The target was FAD assembly factor SdhE.

Target sequence: MIASKSLVHNLDVRRSRIVYRAWHRGIREMDLIFGQYVDAHIADFDNNQLDELEHTMSFEDRDLLSWMTGEVATPVDTNTAMFRAIVAYRAKMDFV

Starting minibinder: MNEEIKEKIISLYEILKESKNPEERKKILDFLERLFLETEDEDIAVLLLNILQEYEEIEEEQQ

Backbone model:
Amino acid sequence: MIASKSLVHNLDVRRSRIVYRAWHRGIREMDLIFGQYVDAHIADFDNNQLDELEHTMSFEDRDLLSWMTGEVATPVDTNTAMFRAIVAYRAKMDFV
Amino acid sequence: MNEEIKEKIISLYEILKESKNPEERKKILDFLERLFLETEDEDIAVLLLNILQEYEEIEEEQQ
């Protein structure tokens, strides 16, 4: 069973929507990257981290993947601490 | 007012659970998901979250 069962029933609506969107992006690799990372950290994010995460998640998966792989340079306003943490998480996932 | 919207959501969810038509299931699920993500009513959002979580558990058990 690889699907997360950790949808936290006590999260506020904002965090709950982020978790839902993280697992329902539509591309399996992106679901795993965002879903697992968000599940692990969503309860502990402060408002600034939530802002950065929502910004990152507003982009299409094709664009995000191109930035994460280095195919295209990440836009300056998107290369936040949150984005870099997600990229580092992806690098540790078993995609090699 | 709020109760009328909740009753409609619950009715759609019952149809979703019983439907054997893939197009009907997708249409209802897409509607409930969009409403969850867009509604400004927190009570409605919480109801929809509970519904969507329950539905995902049901789908996982049927695999």

All structures and binding outcomes here were computed, not measured.

## Step 1: Positions 37 and 52

Changing the binder's Leu37 to Val and Leu52 to Tyr was predicted to make binding much weaker. In the starting design, Leu37 on helix 2 rested against target Arg17 and Arg21, and Leu52 on helix 3 against target Tyr20. The variant could not be placed reliably on the target. Valine may have been too short, tyrosine too bulky, or both. The starting design remained the current lead.

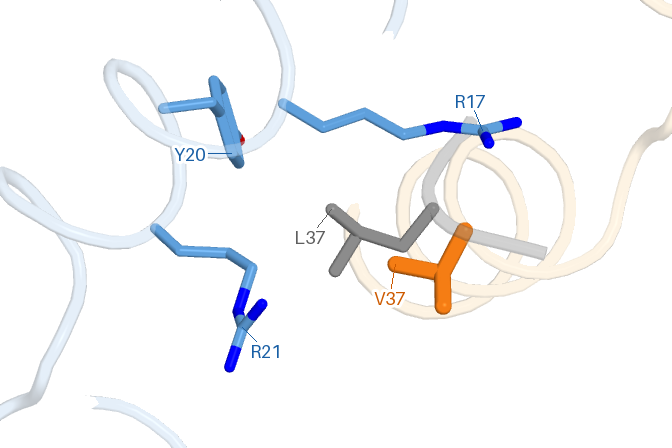
Leu37 to Val, overlaid on the earlier pose, with the old side chain gray, the new one orange, and target Arg17, Tyr20 and Arg21 blue. The close-ups each come from a single predicted structure, whose polar contacts are dashed; the discussion ignores those that don't recur across predictions.

## Step 2: Positions 37 and 56

With Leu37 to Phe and Glu56 to Asp, predicted engagement with the target intensified. Phe37 kept leucine's contacts with target Arg17 and Arg21, reached Tyr20 as well, and added a backbone hydrogen bond to Arg17. Asp56, on helix 3, preserved the hydrogen bond to target His24. A flat ring can lie well against arginine and tyrosine, so Phe37 seemed the likelier contributor, though it was not tested alone. Both changes were carried forward.

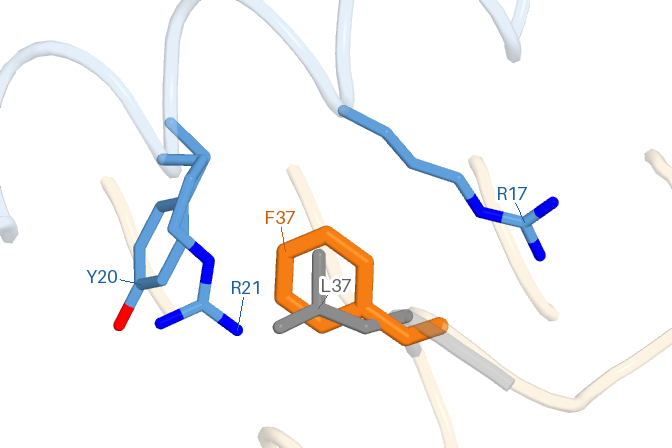
Leu37 to Phe beside target Arg17, Tyr20 and Arg21.

## Step 3: Positions 33, 36 and 37

Modelling of Glu33 to Met, Phe36 to Val and Phe37 to Ser, all on helix 2, placed the variant below the current lead. Met33 gave up glutamate's hydrogen bond and packing with target Tyr20 and touched His24 instead. Val36 kept its partners, but Ser37 traded the ring's broad contact for a hydrogen bond to target Arg21. The binder shifted, and new contacts from its Val46 and Leu49 apparently did not compensate.

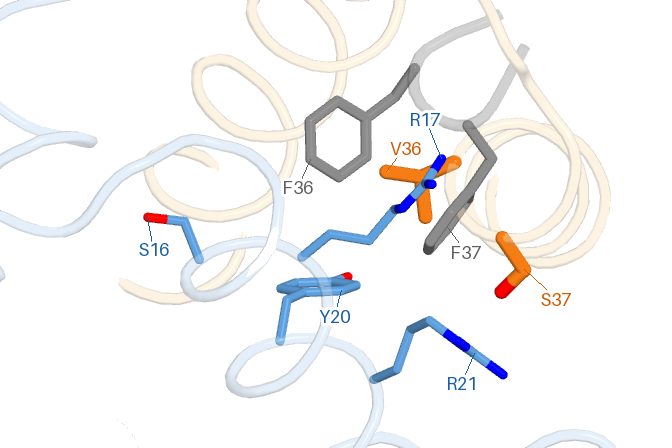
Phe36 to Val and Phe37 to Ser with target Ser16, Arg17, Tyr20 and Arg21.

## Step 4: Positions 8, 53 and 57

Under Lys8 to Arg, Gln53 to Tyr and Glu57 to Pro, predicted binding was impaired. Gln53 had only grazed target Val8, whereas Tyr53 lay against Lys5, Val8 and Tyr20 in a shifted pose. Binder positions 8 and 57 had no lasting contact before or after, so the contacts did not explain the loss. Proline, which lacks a backbone amide hydrogen, may have disturbed helix 3. None of the changes was kept.

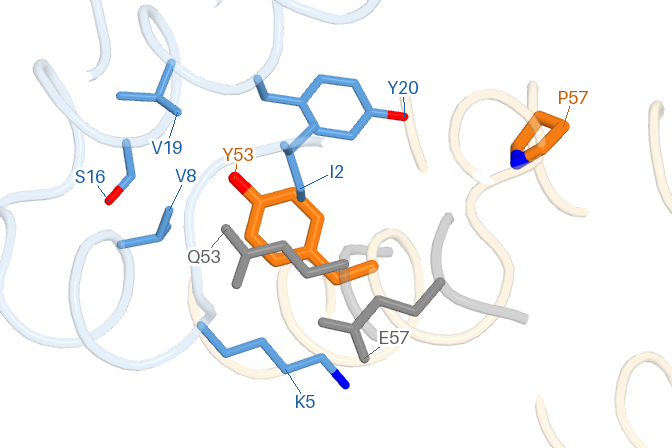
Gln53 to Tyr and Glu57 to Pro with target residues including Lys5, Val8 and Tyr20.

## Step 5: Positions 39, 45 and 56

In this binder, Thr39 to Lys, Ala45 to Val and Asp56 to Glu hardly altered computed binding. Loop residue 39 still bonded to target Arg17 through its backbone, Val45 still met target Val13, and Glu56 added packing to the hydrogen bond with target His24. The pose moved, and gains such as a salt bridge from binder Glu40 to target Arg17 may have been offset by Phe37 leaving target Arg21. The current lead stayed.

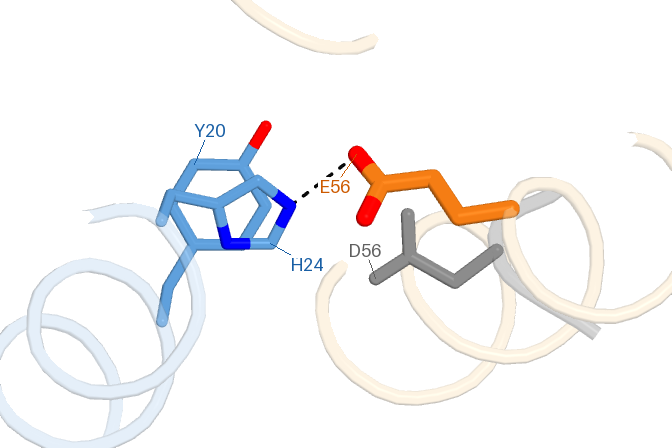
Asp56 to Glu near target Tyr20 and His24.

## Step 6: Positions 37 and 39

Once Phe37 to Glu and Thr39 to Gln were introduced, the binder was expected to bind far more loosely, and both were dropped. No dependable pose remained. Glutamate might seem a natural partner for target Arg17 and Arg21, but the result suggested that this patch preferred a nonpolar surface to an opposite charge. Gln39, which replaced a residue bonded through its backbone to Arg17, could also have contributed.

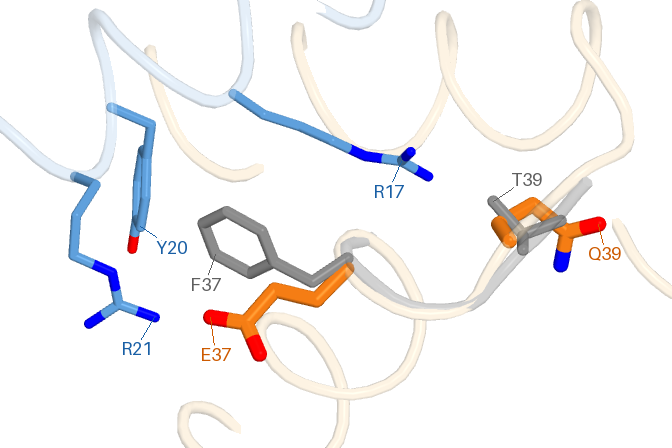
Phe37 to Glu and Thr39 to Gln, overlaid on the earlier pose, with target Arg17, Tyr20 and Arg21.

## Step 7: Position 33

Changing Glu33 to Asp alone was predicted to make binding much weaker. Glu33 had both hydrogen-bonded to target Tyr20 and rested against it, while the variant's placement was uncertain. Aspartate has the same charge but one methylene fewer, so reach probably mattered here. Glu33 was retained.

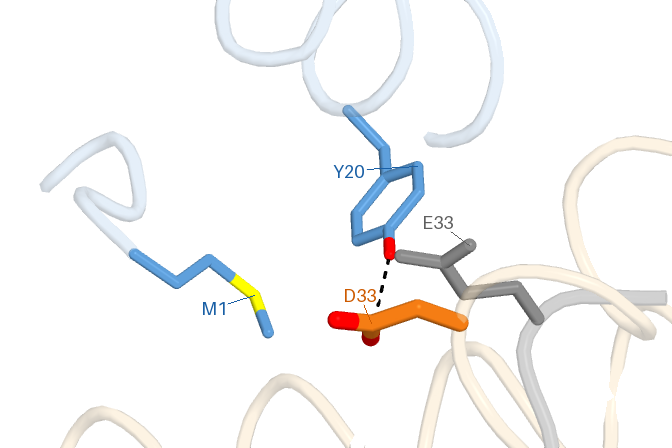
Glu33 to Asp with target Met1 and Tyr20.

## Step 8: Positions 1, 21 and 42

With Met1 to Ser, Asn21 to Asp and Glu42 to Asp, the binder's modelled engagement strengthened, giving a new current lead. Loop positions 1 and 21 had no steady part in the interface, and Asp42 on helix 3 touched target Val13 as glutamate had. The only new contact arose elsewhere, between binder Asp56 and target Ile2, which left the source of the gain unclear.

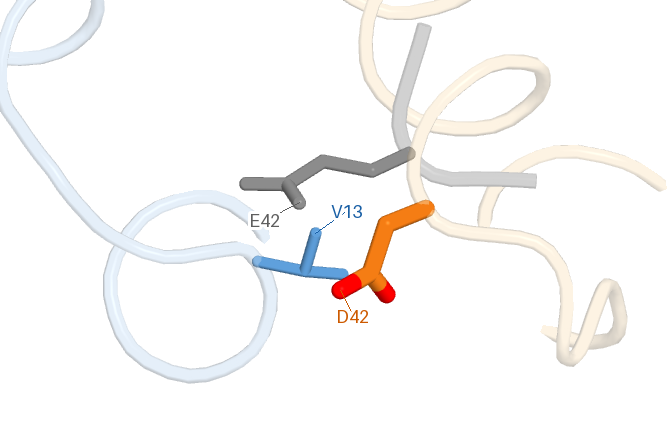
Glu42 to Asp beside target Val13.

## Step 9: Positions 47, 53 and 60

Prediction placed Leu47 to Tyr, Gln53 to Tyr and Glu60 to Ala about level with the current lead, which was kept. Tyr53 extended glutamine's contact with target Val8 to Ala3 and Tyr20. Ala60 still touched target Ile2, and position 47 stayed out of the interface. Once again, a wider footprint at position 53 came with no net gain.

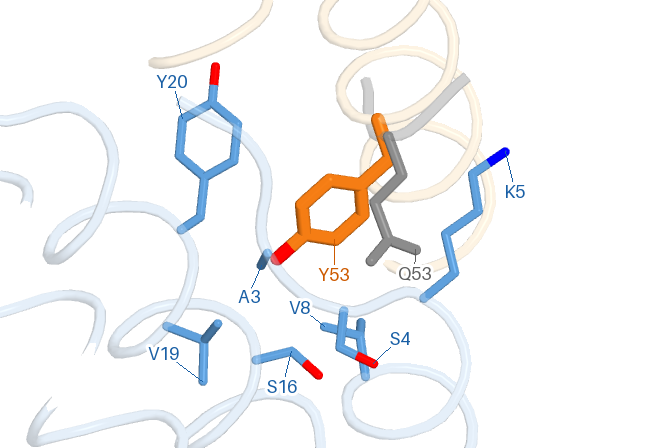
Gln53 to Tyr with target residues including Ala3, Val8 and Tyr20.

## Step 10: Position 49

Under Leu49 to Phe, predicted binding improved. Leucine, on helix 3, had touched target Val8, whereas the ring settled against Ser16 and Val19. Binder Phe36 also gained contact with target Ser16 and Glu60 formed a hydrogen bond to target Ser4, although Asp56 left target Ile2. The larger hydrophobic side chain probably filled this space better. Made alone, the change earned the credit and joined the current lead.

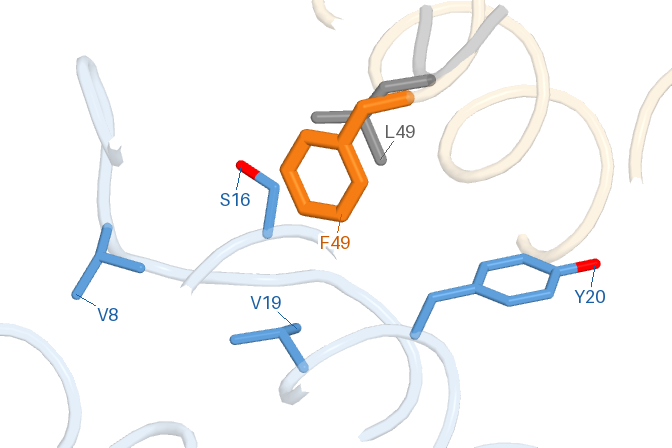
Leu49 to Phe with target Val8, Ser16, Val19 and Tyr20.

## Step 11: Positions 37, 42 and 56

In this binder, Phe37 to Trp, Asp42 to His and Asp56 to Asn sharply reduced computed binding and were discarded. With no trustworthy pose, the cause could only be inferred. Tryptophan may have been too large for the patch formed by target Arg17, Tyr20 and Arg21, but the acidic groups beside target Val13 and His24 were removed at the same time.

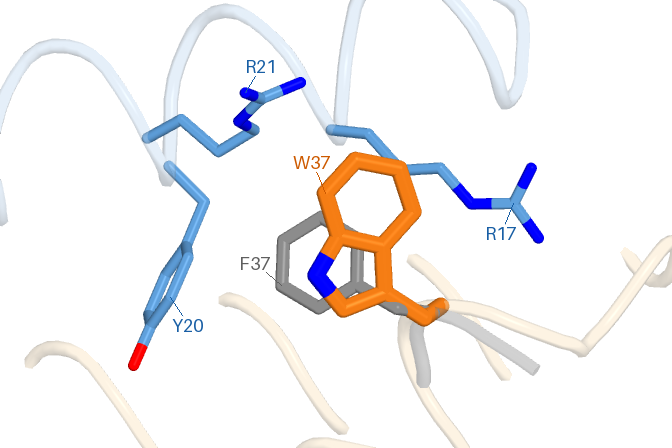
Phe37 to Trp with target Arg17, Tyr20 and Arg21.

## Step 12: Positions 46, 49 and 60

Once Val46 to Ile, Phe49 to Leu and Glu60 to Ala were made, the binder was expected to hold the target more loosely. Leu49 only brushed target Ser16 and lost Val19, and binder Phe36 also lost Ser16. Ala60 gave up the hydrogen bond to target Ser4, while Ile46, like valine, made no steady contact. Undoing the gain of step 10 probably explained much of the decline, and the current lead stood.

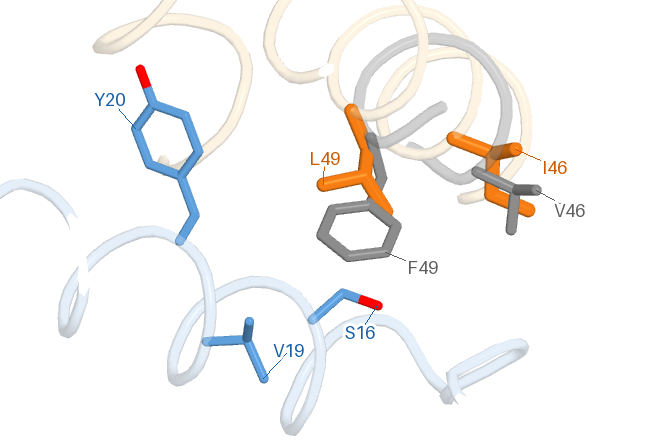
Phe49 to Leu and Val46 to Ile with target Ser16, Val19 and Tyr20.

## Step 13: Positions 33, 39 and 52

Adding Glu33 to Gln, Thr39 to Ile and Leu52 to Ala was predicted to weaken binding greatly. Gln33 still lay against target Tyr20 but no longer hydrogen-bonded to it. Ala52 also still touched Tyr20, with a much smaller side chain, and Ile39 kept the backbone bond to target Arg17. Despite a new hydrogen bond from binder Gln53 to the backbone of target Val8, a poorer fit around Tyr20 plausibly dominated. The variant was set aside.

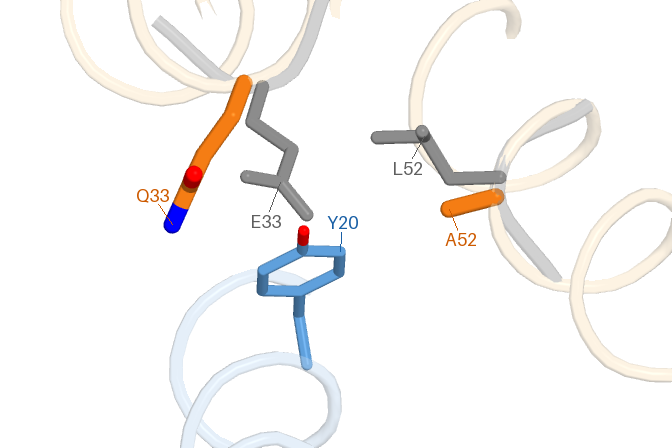
Glu33 to Gln and Leu52 to Ala around target Tyr20.

## Step 14: Position 31

With Phe31 to His, predicted engagement remained about steady. Neither side chain at this helix 2 position kept contact with the target, which probably explained why a more polar ring was tolerated. The current lead retained Phe31.

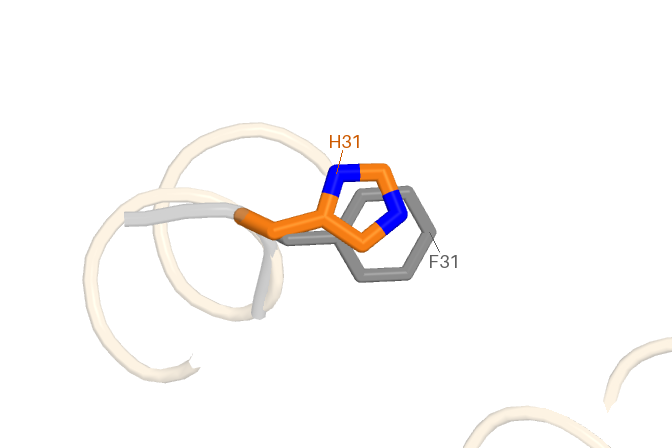
Phe31 to His, with no target residue near enough to draw.

## Step 15: Positions 37, 57 and 60

Modelling of Phe37 to Tyr, Glu57 to Tyr and Glu60 to Gln placed the variant far below the current lead, with no reliable pose. Beforehand, Glu57 had rested against target Lys5 and Glu60 had bonded to target Ser4. Disturbing those contacts may have hurt, as may adding a hydroxyl to the ring beside target Arg17, Tyr20 and Arg21. The effects could not be separated.

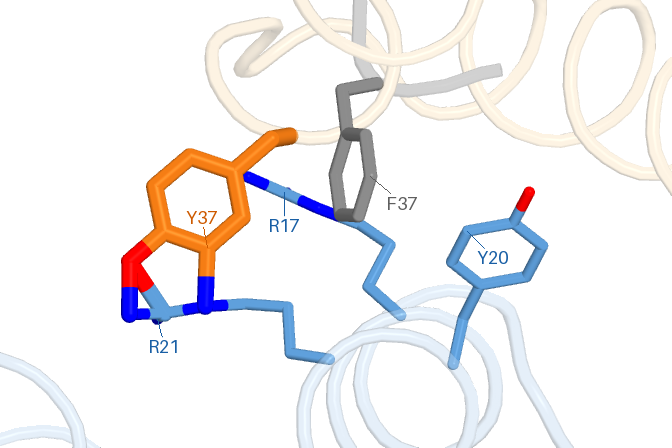
Phe37 to Tyr with target Arg17, Tyr20 and Arg21.

## Step 16: Position 38

Under Glu38 to Lys, computed binding was essentially preserved. Both side chains on helix 2 only skimmed target Arg17. Reversing a charge near arginine might have been costly, but this position was apparently too peripheral to matter. Glu38 stayed.

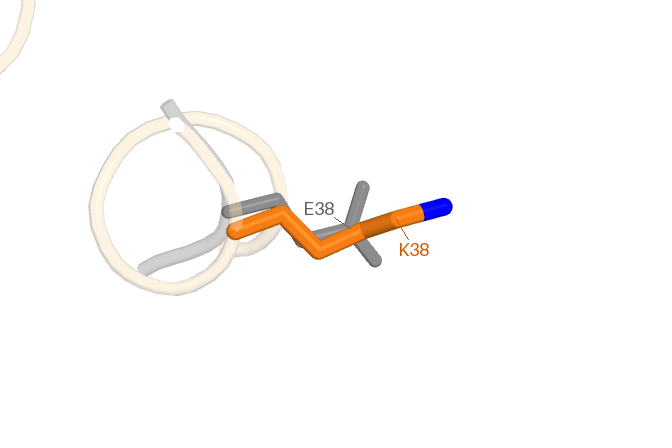
Glu38 to Lys, with no target residue near enough to draw.

## Step 17: Positions 37, 42 and 45

In this binder, Phe37 to Trp, Asp42 to Ala and Ala45 to Trp greatly reduced predicted binding, and none was kept. The complex had no convincing arrangement. Asp42 and Ala45 had both met target Val13, where tryptophan in place of alanine may have caused crowding. Trp37 had now appeared in two large losses, though never alone.

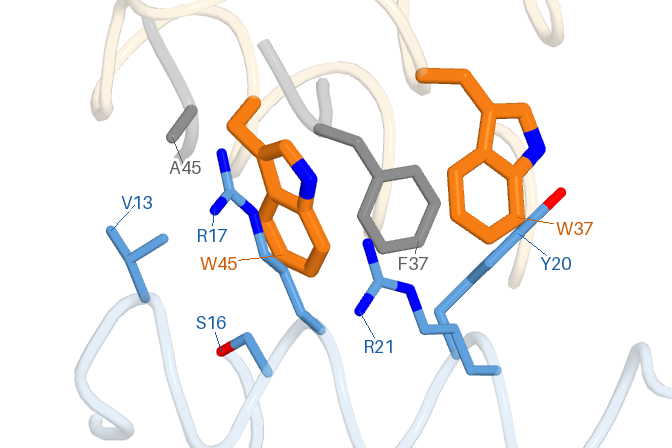
Phe37 to Trp and Ala45 to Trp with target Val13, Ser16, Arg17, Tyr20 and Arg21.

## Step 18: Positions 33 and 36

Once Glu33 to Gln and Phe36 to Met were introduced, the binder was expected to bind far more loosely, and it could not be positioned with confidence. Phe36 had spanned target Ser16, Arg17 and Tyr20, a surface that flexible methionine might cover poorly. Gln33 was also suspect, having lost the hydrogen bond to Tyr20 in step 13. The current lead was unchanged.

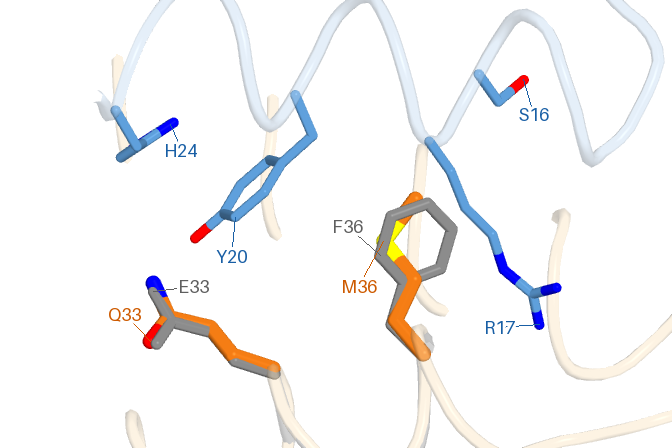
Phe36 to Met and Glu33 to Gln, overlaid on the earlier pose, with target Ser16, Arg17, Tyr20 and His24.

## Step 19: Positions 18, 46 and 57

Adding Glu18 to Ala, Val46 to Ile and Glu57 to Ala was predicted to make binding tighter, and all three were kept. Ile46 reached target Val13, which valine had not steadily touched. Ala57 lost the contact with target Lys5, and position 18 on helix 1 remained outside the interface. The extra hydrophobic contact may have helped, but Ile46 had not formed it in step 12, so its value may have depended on the surrounding residues.

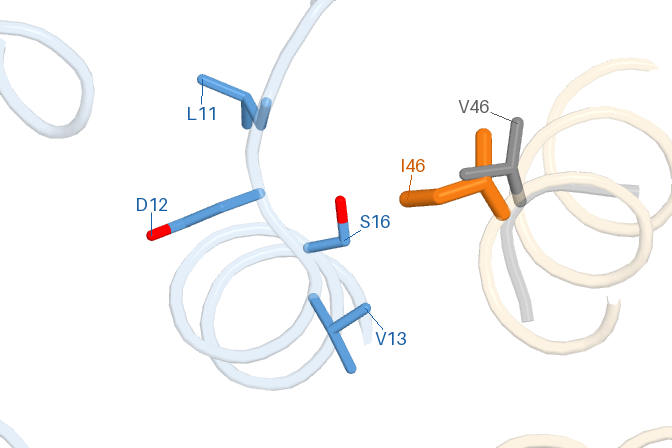
Val46 to Ile with target Leu11, Asp12, Val13 and Ser16.

## The design and its interface

The design from step 19 was the best overall, with a confidently modelled interface and far better predicted binding than the start. It carried Ser1, Ala18, Asp21, Phe37, Asp42, Ile46, Phe49, Asp56 and Ala57.

Final sequence: SNEEIKEKIISLYEILKASKDPEERKKILDFLERLFFETEDDDIAILLFNILQEYDAIEEEQQ

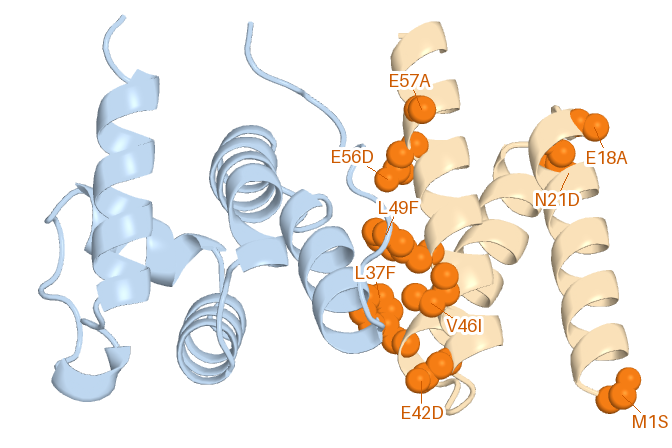
The final complex, with the target pale blue, the binder pale orange, and side chains that differ from the start as orange spheres.

The predictions favored a binder that enclosed target Tyr20 and covered the neighboring Arg17 and Arg21. On helix 2, that meant glutamate at 33, long enough to hydrogen-bond to the tyrosine, and phenylalanines at 36 and 37. On helix 3, it meant leucine at 52 against Tyr20, phenylalanine at 49 against target Ser16 and Val19, and modestly sized side chains at 42, 45 and 46 around target Val13. Hydrogen bonds completed the interface, from binder Gln53, Asp56 and Glu60 to target Ser6, His24 and Ser4 respectively, and from the backbone of binder Thr39 to target Arg17.

The predictions most clearly disfavored shortening Glu33 and having leucine in place of Phe49. They also argued against small, charged or larger aromatic replacements for Phe37, replacing Phe36 or Leu52, tryptophan at 45 and proline in helix 3, although each of these was tested only alongside other changes.